A nanobody against a transcriptional regulator from Bacillales

Target, a Bacillales transcriptional regulator: MTRQELQKLLTKKRTNLGYTHQEIADLLGTGITRQYYGMIEKGERRPSVNIAKKLGELLGINWTVFFE

Starting nanobody, numbered sequentially along the chain: QVQLQESGGGLVQAGGSLRLSCAASGSSAIIINMGWYRQAPGKEREFVAGINILGDAKYADSVKGRFTISRDNAKNTVYLQMNSLKPEDTAVYYCAVGLKPYAAERAFRQENMDYWGQGTQVTVSS

This is the structural model for those sequences.
Amino acid sequence: MTRQELQKLLTKKRTNLGYTHQEIADLLGTGITRQYYGMIEKGERRPSVNIAKKLGELLGINWTVFFE
Amino acid sequence: QVQLQESGGGLVQAGGSLRLSCAASGSSAIIINMGWYRQAPGKEREFVAGINILGDAKYADSVKGRFTISRDNAKNTVYLQMNSLKPEDTAVYYCAVGLKPYAAERAFRQENMDYWGQGTQVTVSS
């Protein structure tokens, strides 16, 4: 999956749930900033496996998409 | 509109155990936070335990080590396993759910819970 395809998927899933970058960051845990999540959503930063699994669970996607 | 149905309350002797359940139904919205609260006669309702959709749990100090919260996301159901019960655990126990992600320190404040159950009585005799 290309960076652009990943960004479109993540953005669509988050906005369909009605959450902001800050709300996602808050759920992901202490020390996760909305800027850090924003970089993940844009495909500019690869998350850790733990964060990827959390996002997959929350967004209803296969977490391995972050590592393809 | 979410409906919450608590079950599992009752009368138990000190040192005993009970397991509370609360099933949520009636909404397509994702339930992010689920929690248990309790109110003894003449006292304010207080937080007991909470768990978010990712399985992160938080407990009131008075129940740590004795109570365990868990959830089944497929069933939209939260559980409270209560062990080593004491007479001071006697209260009406309420299930509550929140639909918004909050940081852990705010997630289970009562004002951040969107729907509340009718409560189930737990009575611990000495």
């Amino acid at each position: 999956m290309t960076r652009q395809e990943l960004q479109k998927l993540l953005t669509k899933k988050r906005t369909n749930l009605g959450y902001t970058h800050q709300e996602i960051a808050d759920l992901l845990g202490t020390g996760i900033t909305r800027q850090y999540y924003g970089m993940i959503e844009k495909g500019e930063r690869r998350p850790s496996v733990n964060i990827a699994k959390k996002l997959g669970e929350l967004l209803g996607i296969n977490w391995t998409v972050f590592f393809e | 509109q979410v409906q919450l149905q608590e079950s599992g309350g009752g009368l138990v002797q000190a040192g005993g155990s009970l397991r509370l359940s609360c099933a949520a139904s009636g909404s397509s919205a994702i339930i992010i936070n689920m929690g248990w609260y309790r109110q003894a006669p003449g006292k304010e309702r207080e937080f007991v335990a909470g768990i978010n959709i990712l399985g992160d749990a938080k407990y009131a100090d008075s129940v740590k080590g004795r109570f365990t919260i868990s959830r089944d996301n497929a069933k939209n159901t939260v559980y409270l396993q209560m062990n080593s019960l004491k007479p001071e655990d006697t209260a009406v126990y309420y299930c509550a759910v929140g639909l918004k992600p909050y940081a852990a320190e705010r997630a289970f404040r009562q004002e951040n819970m969107d729907y509340w159950g009718q409560g189930t009585q737990v009575t611990v005799s000495s």

The structures and binding effects here are model predictions, and experiments might show otherwise.

The first mutant, P101D in the nanobody's CDR3, was predicted to bind more poorly than the starting design. It exchanged a rigid ring for a negatively charged side chain. Neither version could be placed reliably on the target, so no contact accounted for the loss. The starting sequence remained the best design so far.

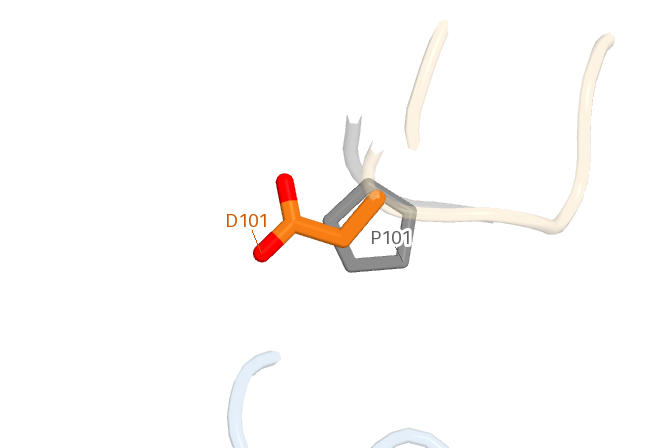
P101D, with the old binder laid onto the new pose and no target residue near enough to draw; close-ups show old side chains in gray, new ones in orange and target residues in blue. Dashes in these pictures mark polar contacts in a single prediction; a bond that most other predictions lack is treated as absent in the text.

Under L54E, in CDR2, the predicted interface became weaker. A hydrophobic side chain had given way to a carboxylate, which is costly to bury, but the binding mode was still uncertain and the cause could not be traced. Leucine was retained.

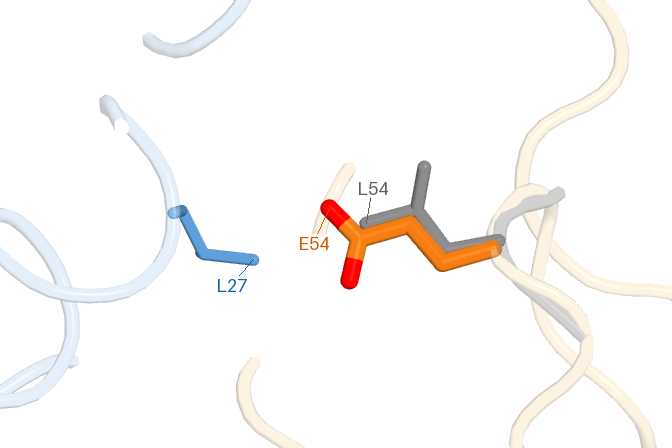
L54E near target L27, with the old binder laid onto the new pose.

As a result of N52T, also in CDR2, computed affinity decreased. Threonine is polar like asparagine, but shorter and branched next to the backbone. With no dependable pose for either version, the difference had no structural explanation, and the mutation was dropped.

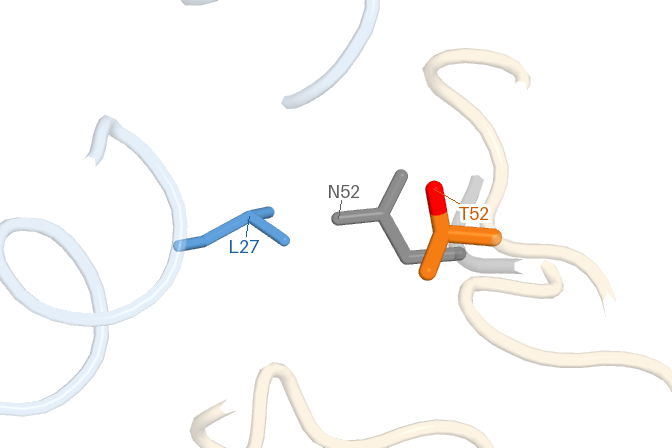
N52T beside target L27.

Mutant L54I showed a loss in predicted affinity. The mutation preserved size and hydrophobicity and only moved the branch point, which hinted that shape mattered here. The placement on the target was again unresolved, and the starting design stood.

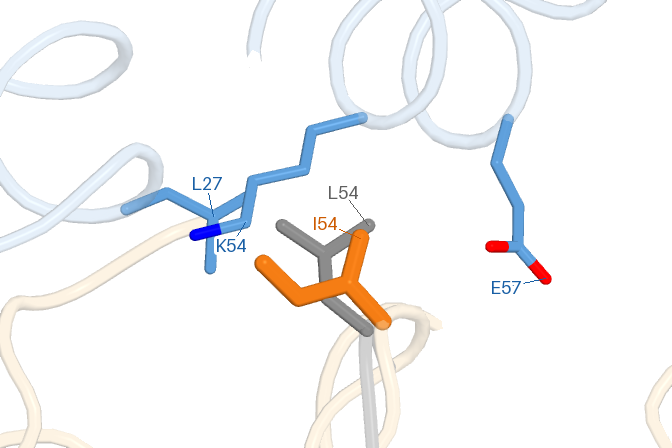
L54I with target L27, K54 and E57.

The expectation for I30R, in CDR1, was that it strengthened binding. The nanobody now had a well-defined pose, in which R30 lay against target L17 and L58 and hydrogen-bonded to the backbone of E57 and L58. These last residues sit at the end of a helix, where free carbonyls can accept hydrogen bonds. Arginine's reach, with a nonpolar stem and a donor tip, plausibly suited the spot. This mutant became the best design so far.

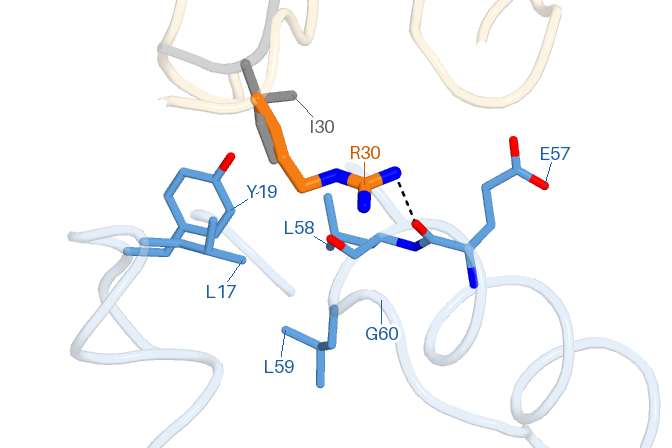
I30R among target L17, Y19, E57, L58, L59 and G60.

Against the target, L99I in CDR3 made for an essentially unchanged binder in the model. Leucine had only grazed target Y19, and isoleucine did the same. So marginal a contact probably placed little demand on side-chain shape. The mutation was not carried forward.

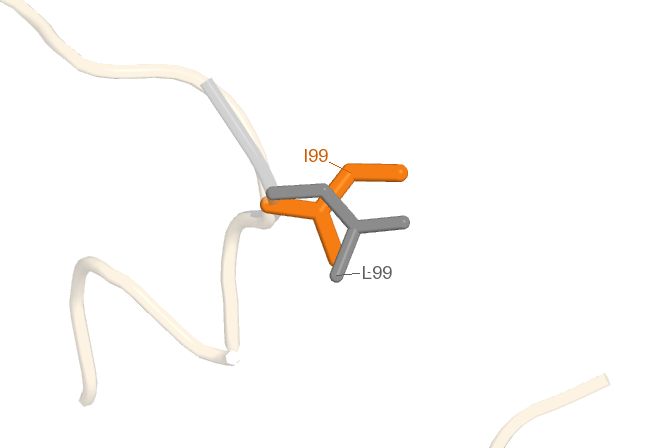
L99I, with no target residue close enough to be drawn.

The prediction for R30L suggested about the same binding as with arginine. Leucine still rested against target L17, but gave up the packing with L58 and the backbone hydrogen bonds, while nanobody framework residue N73 lost its hydrogen bond to target E57. Those polar bonds were apparently dispensable. Arginine and leucine both reach L17 and, unlike the original isoleucine, are unbranched next to the backbone, which may have been what counted. R30 stayed.

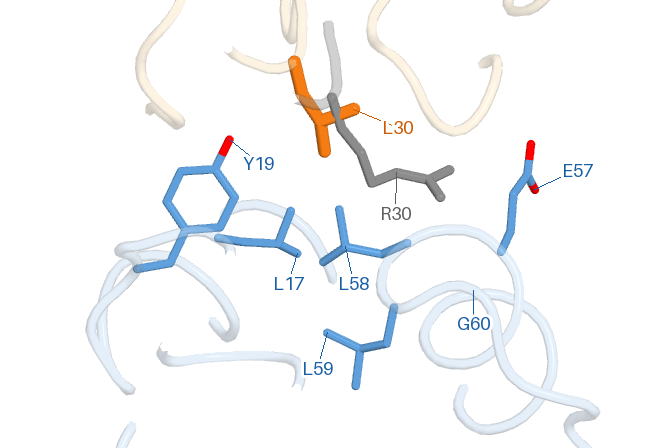
R30L among target L17, Y19, E57, L58, L59 and G60.

Under L54K, the modelled interface became much weaker. The nanobody's leucine had nestled against target L27, K54 and E57, and with lysine in its place the pose was no longer reliable. A charge probably fitted poorly on a surface made of a leucine and the stems of charged residues, and the target's own K54 may have repelled it. The mutation was rejected.

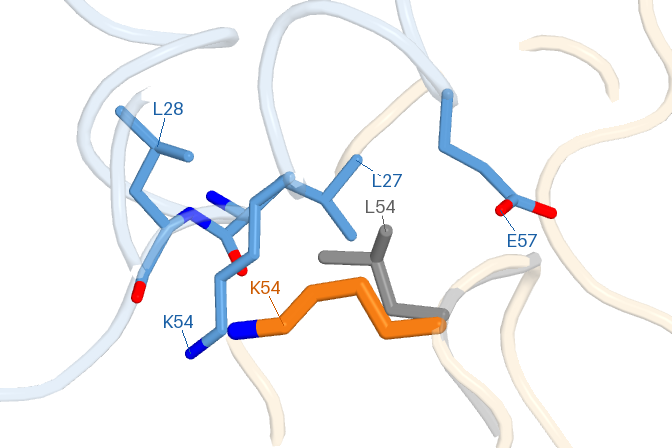
L54K with target L27, L28, K54 and E57, the mutant laid onto the earlier design's pose.

After L99V, predicted affinity held roughly level. The smaller valine brushed target Y19 just as leucine had. With leucine, isoleucine and valine behaving alike, this position appeared to lie at the margin of the interface. The best design so far kept L99.

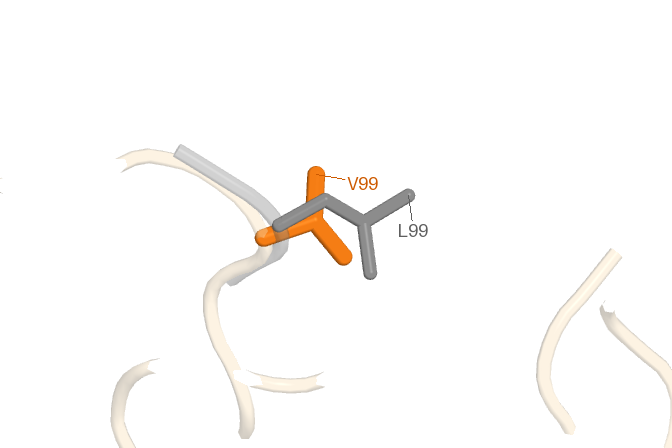
L99V, with no target residue in drawing range.

Mutant Y102R, in CDR3, showed a large gain in computed affinity. Tyrosine had made only glancing contact with target D26, and arginine was similarly light against D26 and L27. The clearer change was nearby, where nanobody K100 formed a salt bridge with target E23. Added positive charge may have drawn the loop toward the acidic pair E23 and D26, helping a neighbor to engage. Y102R joined I30R in the best design so far.

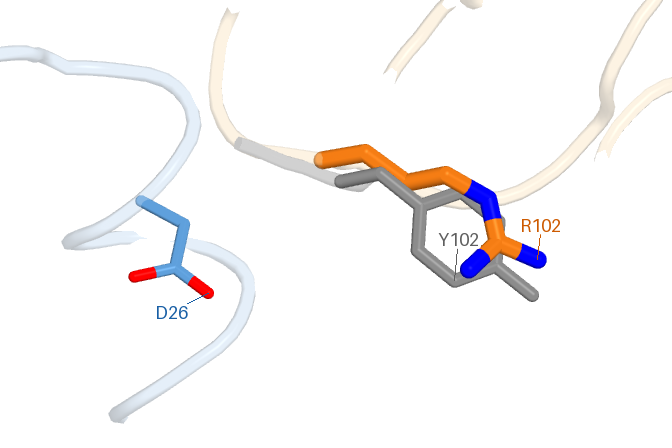
Y102R near target D26.

N52T, tried again in this new background, was expected to weaken binding greatly. Asparagine and threonine both sat against target L27, so the contacts did not explain the drop. Since threonine had also fared worse in the starting design, asparagine may have been supporting the shape of CDR2. N52 was kept.

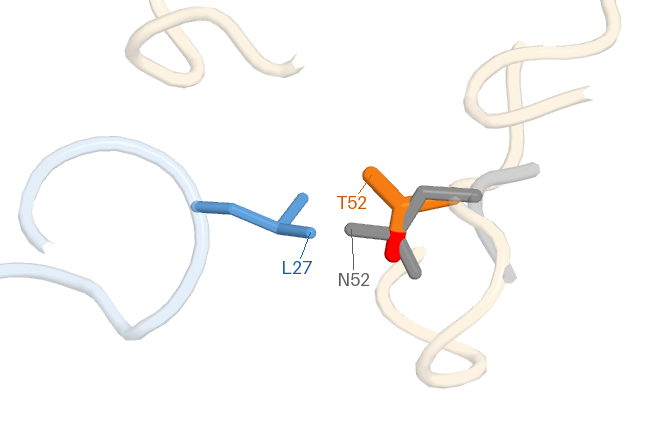
N52T against target L27.

E105D, in CDR3, made for a binder predicted to be neither better nor worse. Neither glutamate nor aspartate kept up any contact with the target. Shortening such a side chain while preserving its charge presumably changed little that the target could sense, and E105 remained.

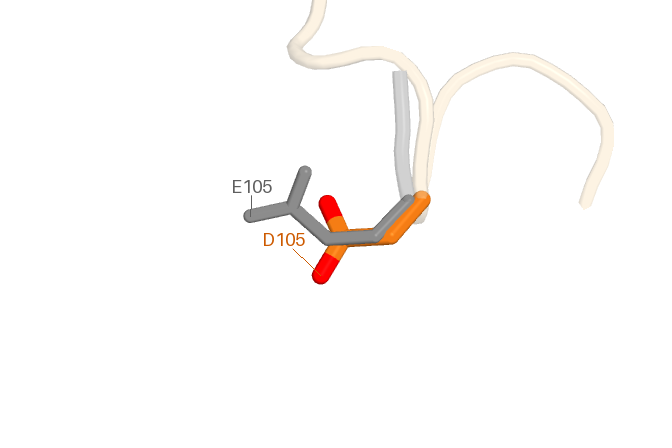
E105D, with no target residue near enough to appear.

Modelling I53V, in CDR2, suggested poorer binding. Isoleucine had lightly touched target L27 and E57, and valine skimmed these and L58 as well. Nanobody R30 also gained a salt bridge with target E57, yet the design fell behind. The loss of a methyl group may have loosened the fit, although the contacts did not show it. Isoleucine was retained.

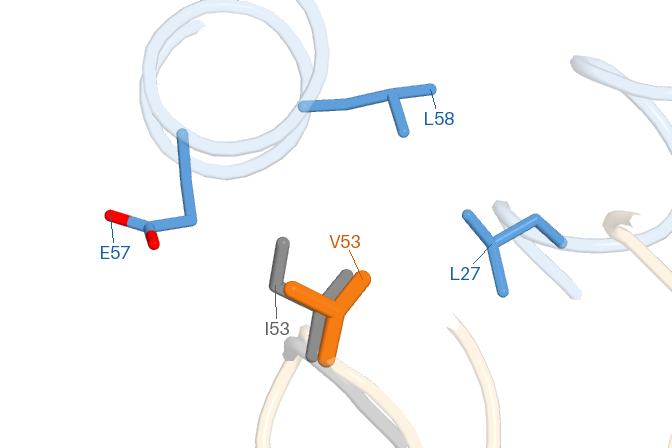
I53V with target L27, E57 and L58.

Under L54Q, the computed interface became far weaker. Glutamine still lay against target L27 and K54 and added a hydrogen bond to the K54 backbone, but it lost leucine's contact with E57, and nanobody N52 came away from L27. The new bond evidently did not repay the lost fit. Taken with the glutamate, lysine and isoleucine mutants, this implied a need for both the hydrophobicity and the shape of leucine, which stayed.

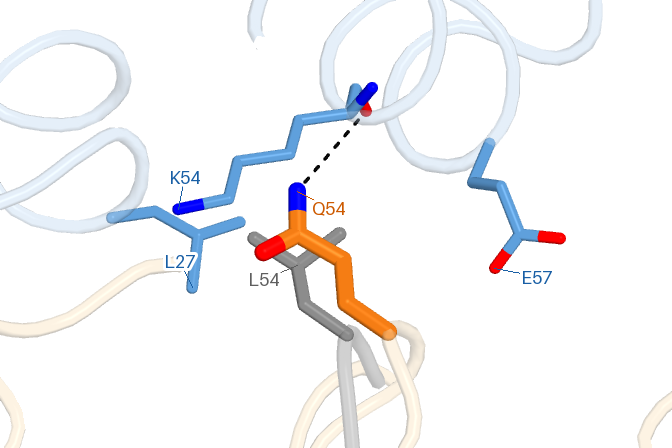
L54Q with target L27, K54 and E57.

As a result of R102F, predicted affinity decreased sharply. Phenylalanine made the same faint contacts with target D26 and L27 as arginine, but the salt bridge from nanobody K100 to target E23 disappeared. That bridge was thus absent with either aromatic residue and present with arginine, supporting the idea that positive charge here helped to seat CDR3. R102 was kept.

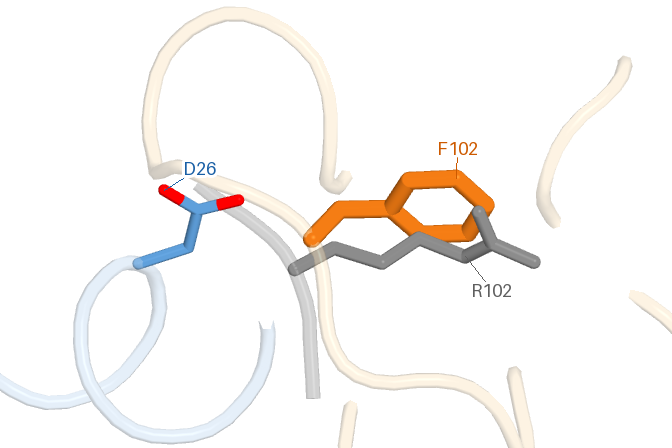
R102F near target D26.

Mutant I53F showed a loss in modelled affinity. Its ring pressed against target E57 and L58, where isoleucine had merely brushed L27 and E57. Closer contact brought no advantage, perhaps because the bulky ring disturbed the fit of neighboring residues. The best design so far was unchanged.

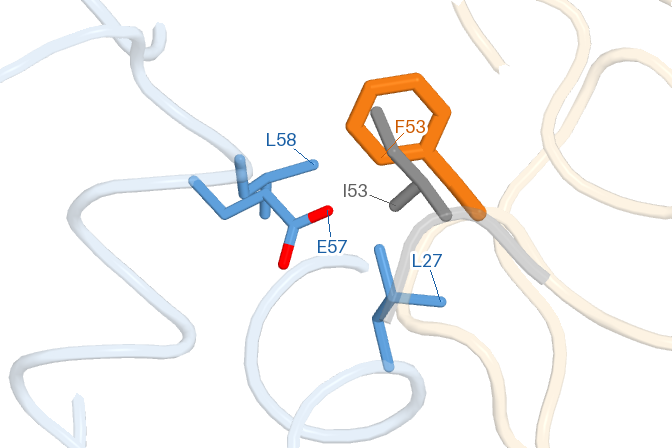
I53F with target L27, E57 and L58.

The forecast for I32V, in CDR1, was that it strengthened binding. Isoleucine had sat firmly against target L27, whereas valine made lighter contact with Y19, L27 and L58. Meanwhile nanobody P101 gained packing against target L58. Trimming a methyl group may have let CDR3 settle further onto this hydrophobic patch. I32V was added to the best design so far.

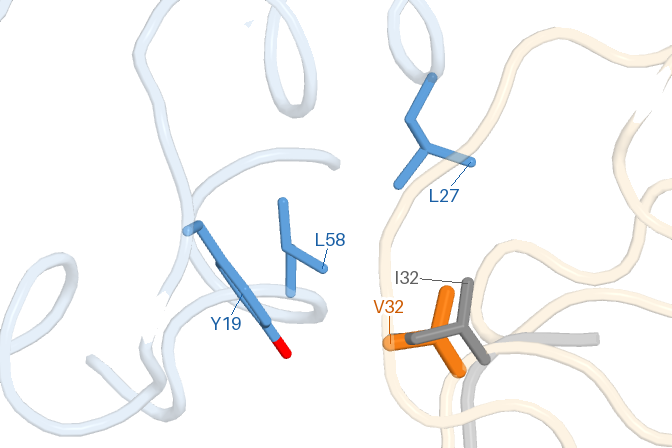
I32V among target Y19, L27 and L58.

Against the target, I53Y made for a worse binder in the model. Isoleucine in this background rested on target E57, and tyrosine leaned on L58 instead. Nanobody L54 also gained contact with L58, but R30 and N73 lost their hydrogen bonds to target E57, and N52 lost its contact with L27. The ring seemed to shift the surrounding interface. As valine and phenylalanine had also done worse, isoleucine's intermediate size probably fitted best, and it was retained.

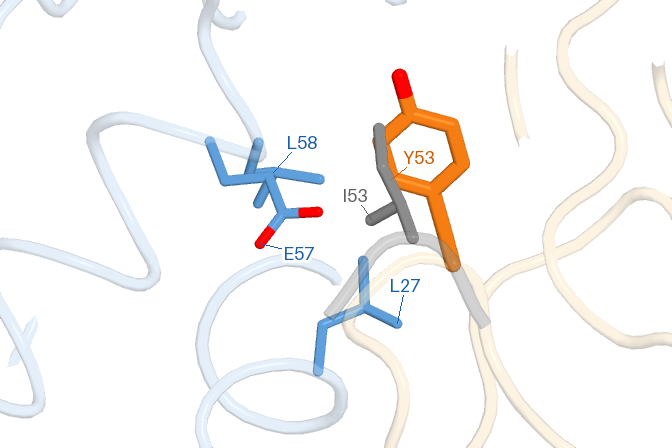
I53Y with target L27, E57 and L58.

The best design overall was I30R+I32V+Y102R, which had a confidently modelled interface and was predicted to bind far better than the start.

Final nanobody: QVQLQESGGGLVQAGGSLRLSCAASGSSARIVNMGWYRQAPGKEREFVAGINILGDAKYADSVKGRFTISRDNAKNTVYLQMNSLKPEDTAVYYCAVGLKPRAAERAFRQENMDYWGQGTQVTVSS

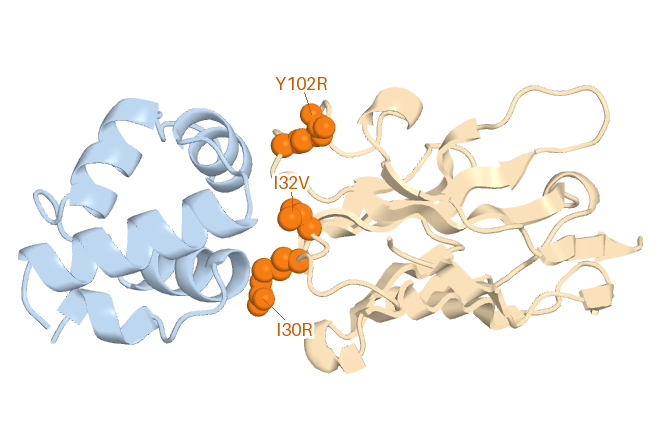
The final complex, with the target in pale blue, the nanobody in pale orange and the side chains that differ from the start as orange spheres.

On this target, the predictions favored close nonpolar packing around L27 and L58, with positive charge facing the acidic E23 and D26. CDR2 covered target L27, K54 and E57, and did best with asparagine at nanobody position 52, isoleucine at 53 and, above all, leucine at 54. In CDR1, position 30 called for a side chain able to reach target L17, with arginine and leucine about equal, and position 32 favored the smaller valine. Hydrogen bonds from nanobody R30 and N73 to the helix end at target E57 and L58 were present but seemed optional.

In CDR3, nanobody P101 lay against target Y19, E23, L27 and L58, and A103 against D26. Nanobody K100 paired with target E23 and hydrogen-bonded to the G18 backbone, while R106 paired with D26, although K100, A103 and R106 were never varied. Arginine was strongly favored at 102 despite its slight direct contact, and positions 99 and 105 tolerated conservative changes.

The predictions argued against threonine at nanobody position 52, smaller or aromatic residues at 53, charged, polar or beta-branched residues at 54, aspartate at 101 and aromatic residues at 102. They also cautioned against judging a mutation by one new hydrogen bond or salt bridge, since the largest computed gain, and several losses, came with changes in how neighboring residues met the target.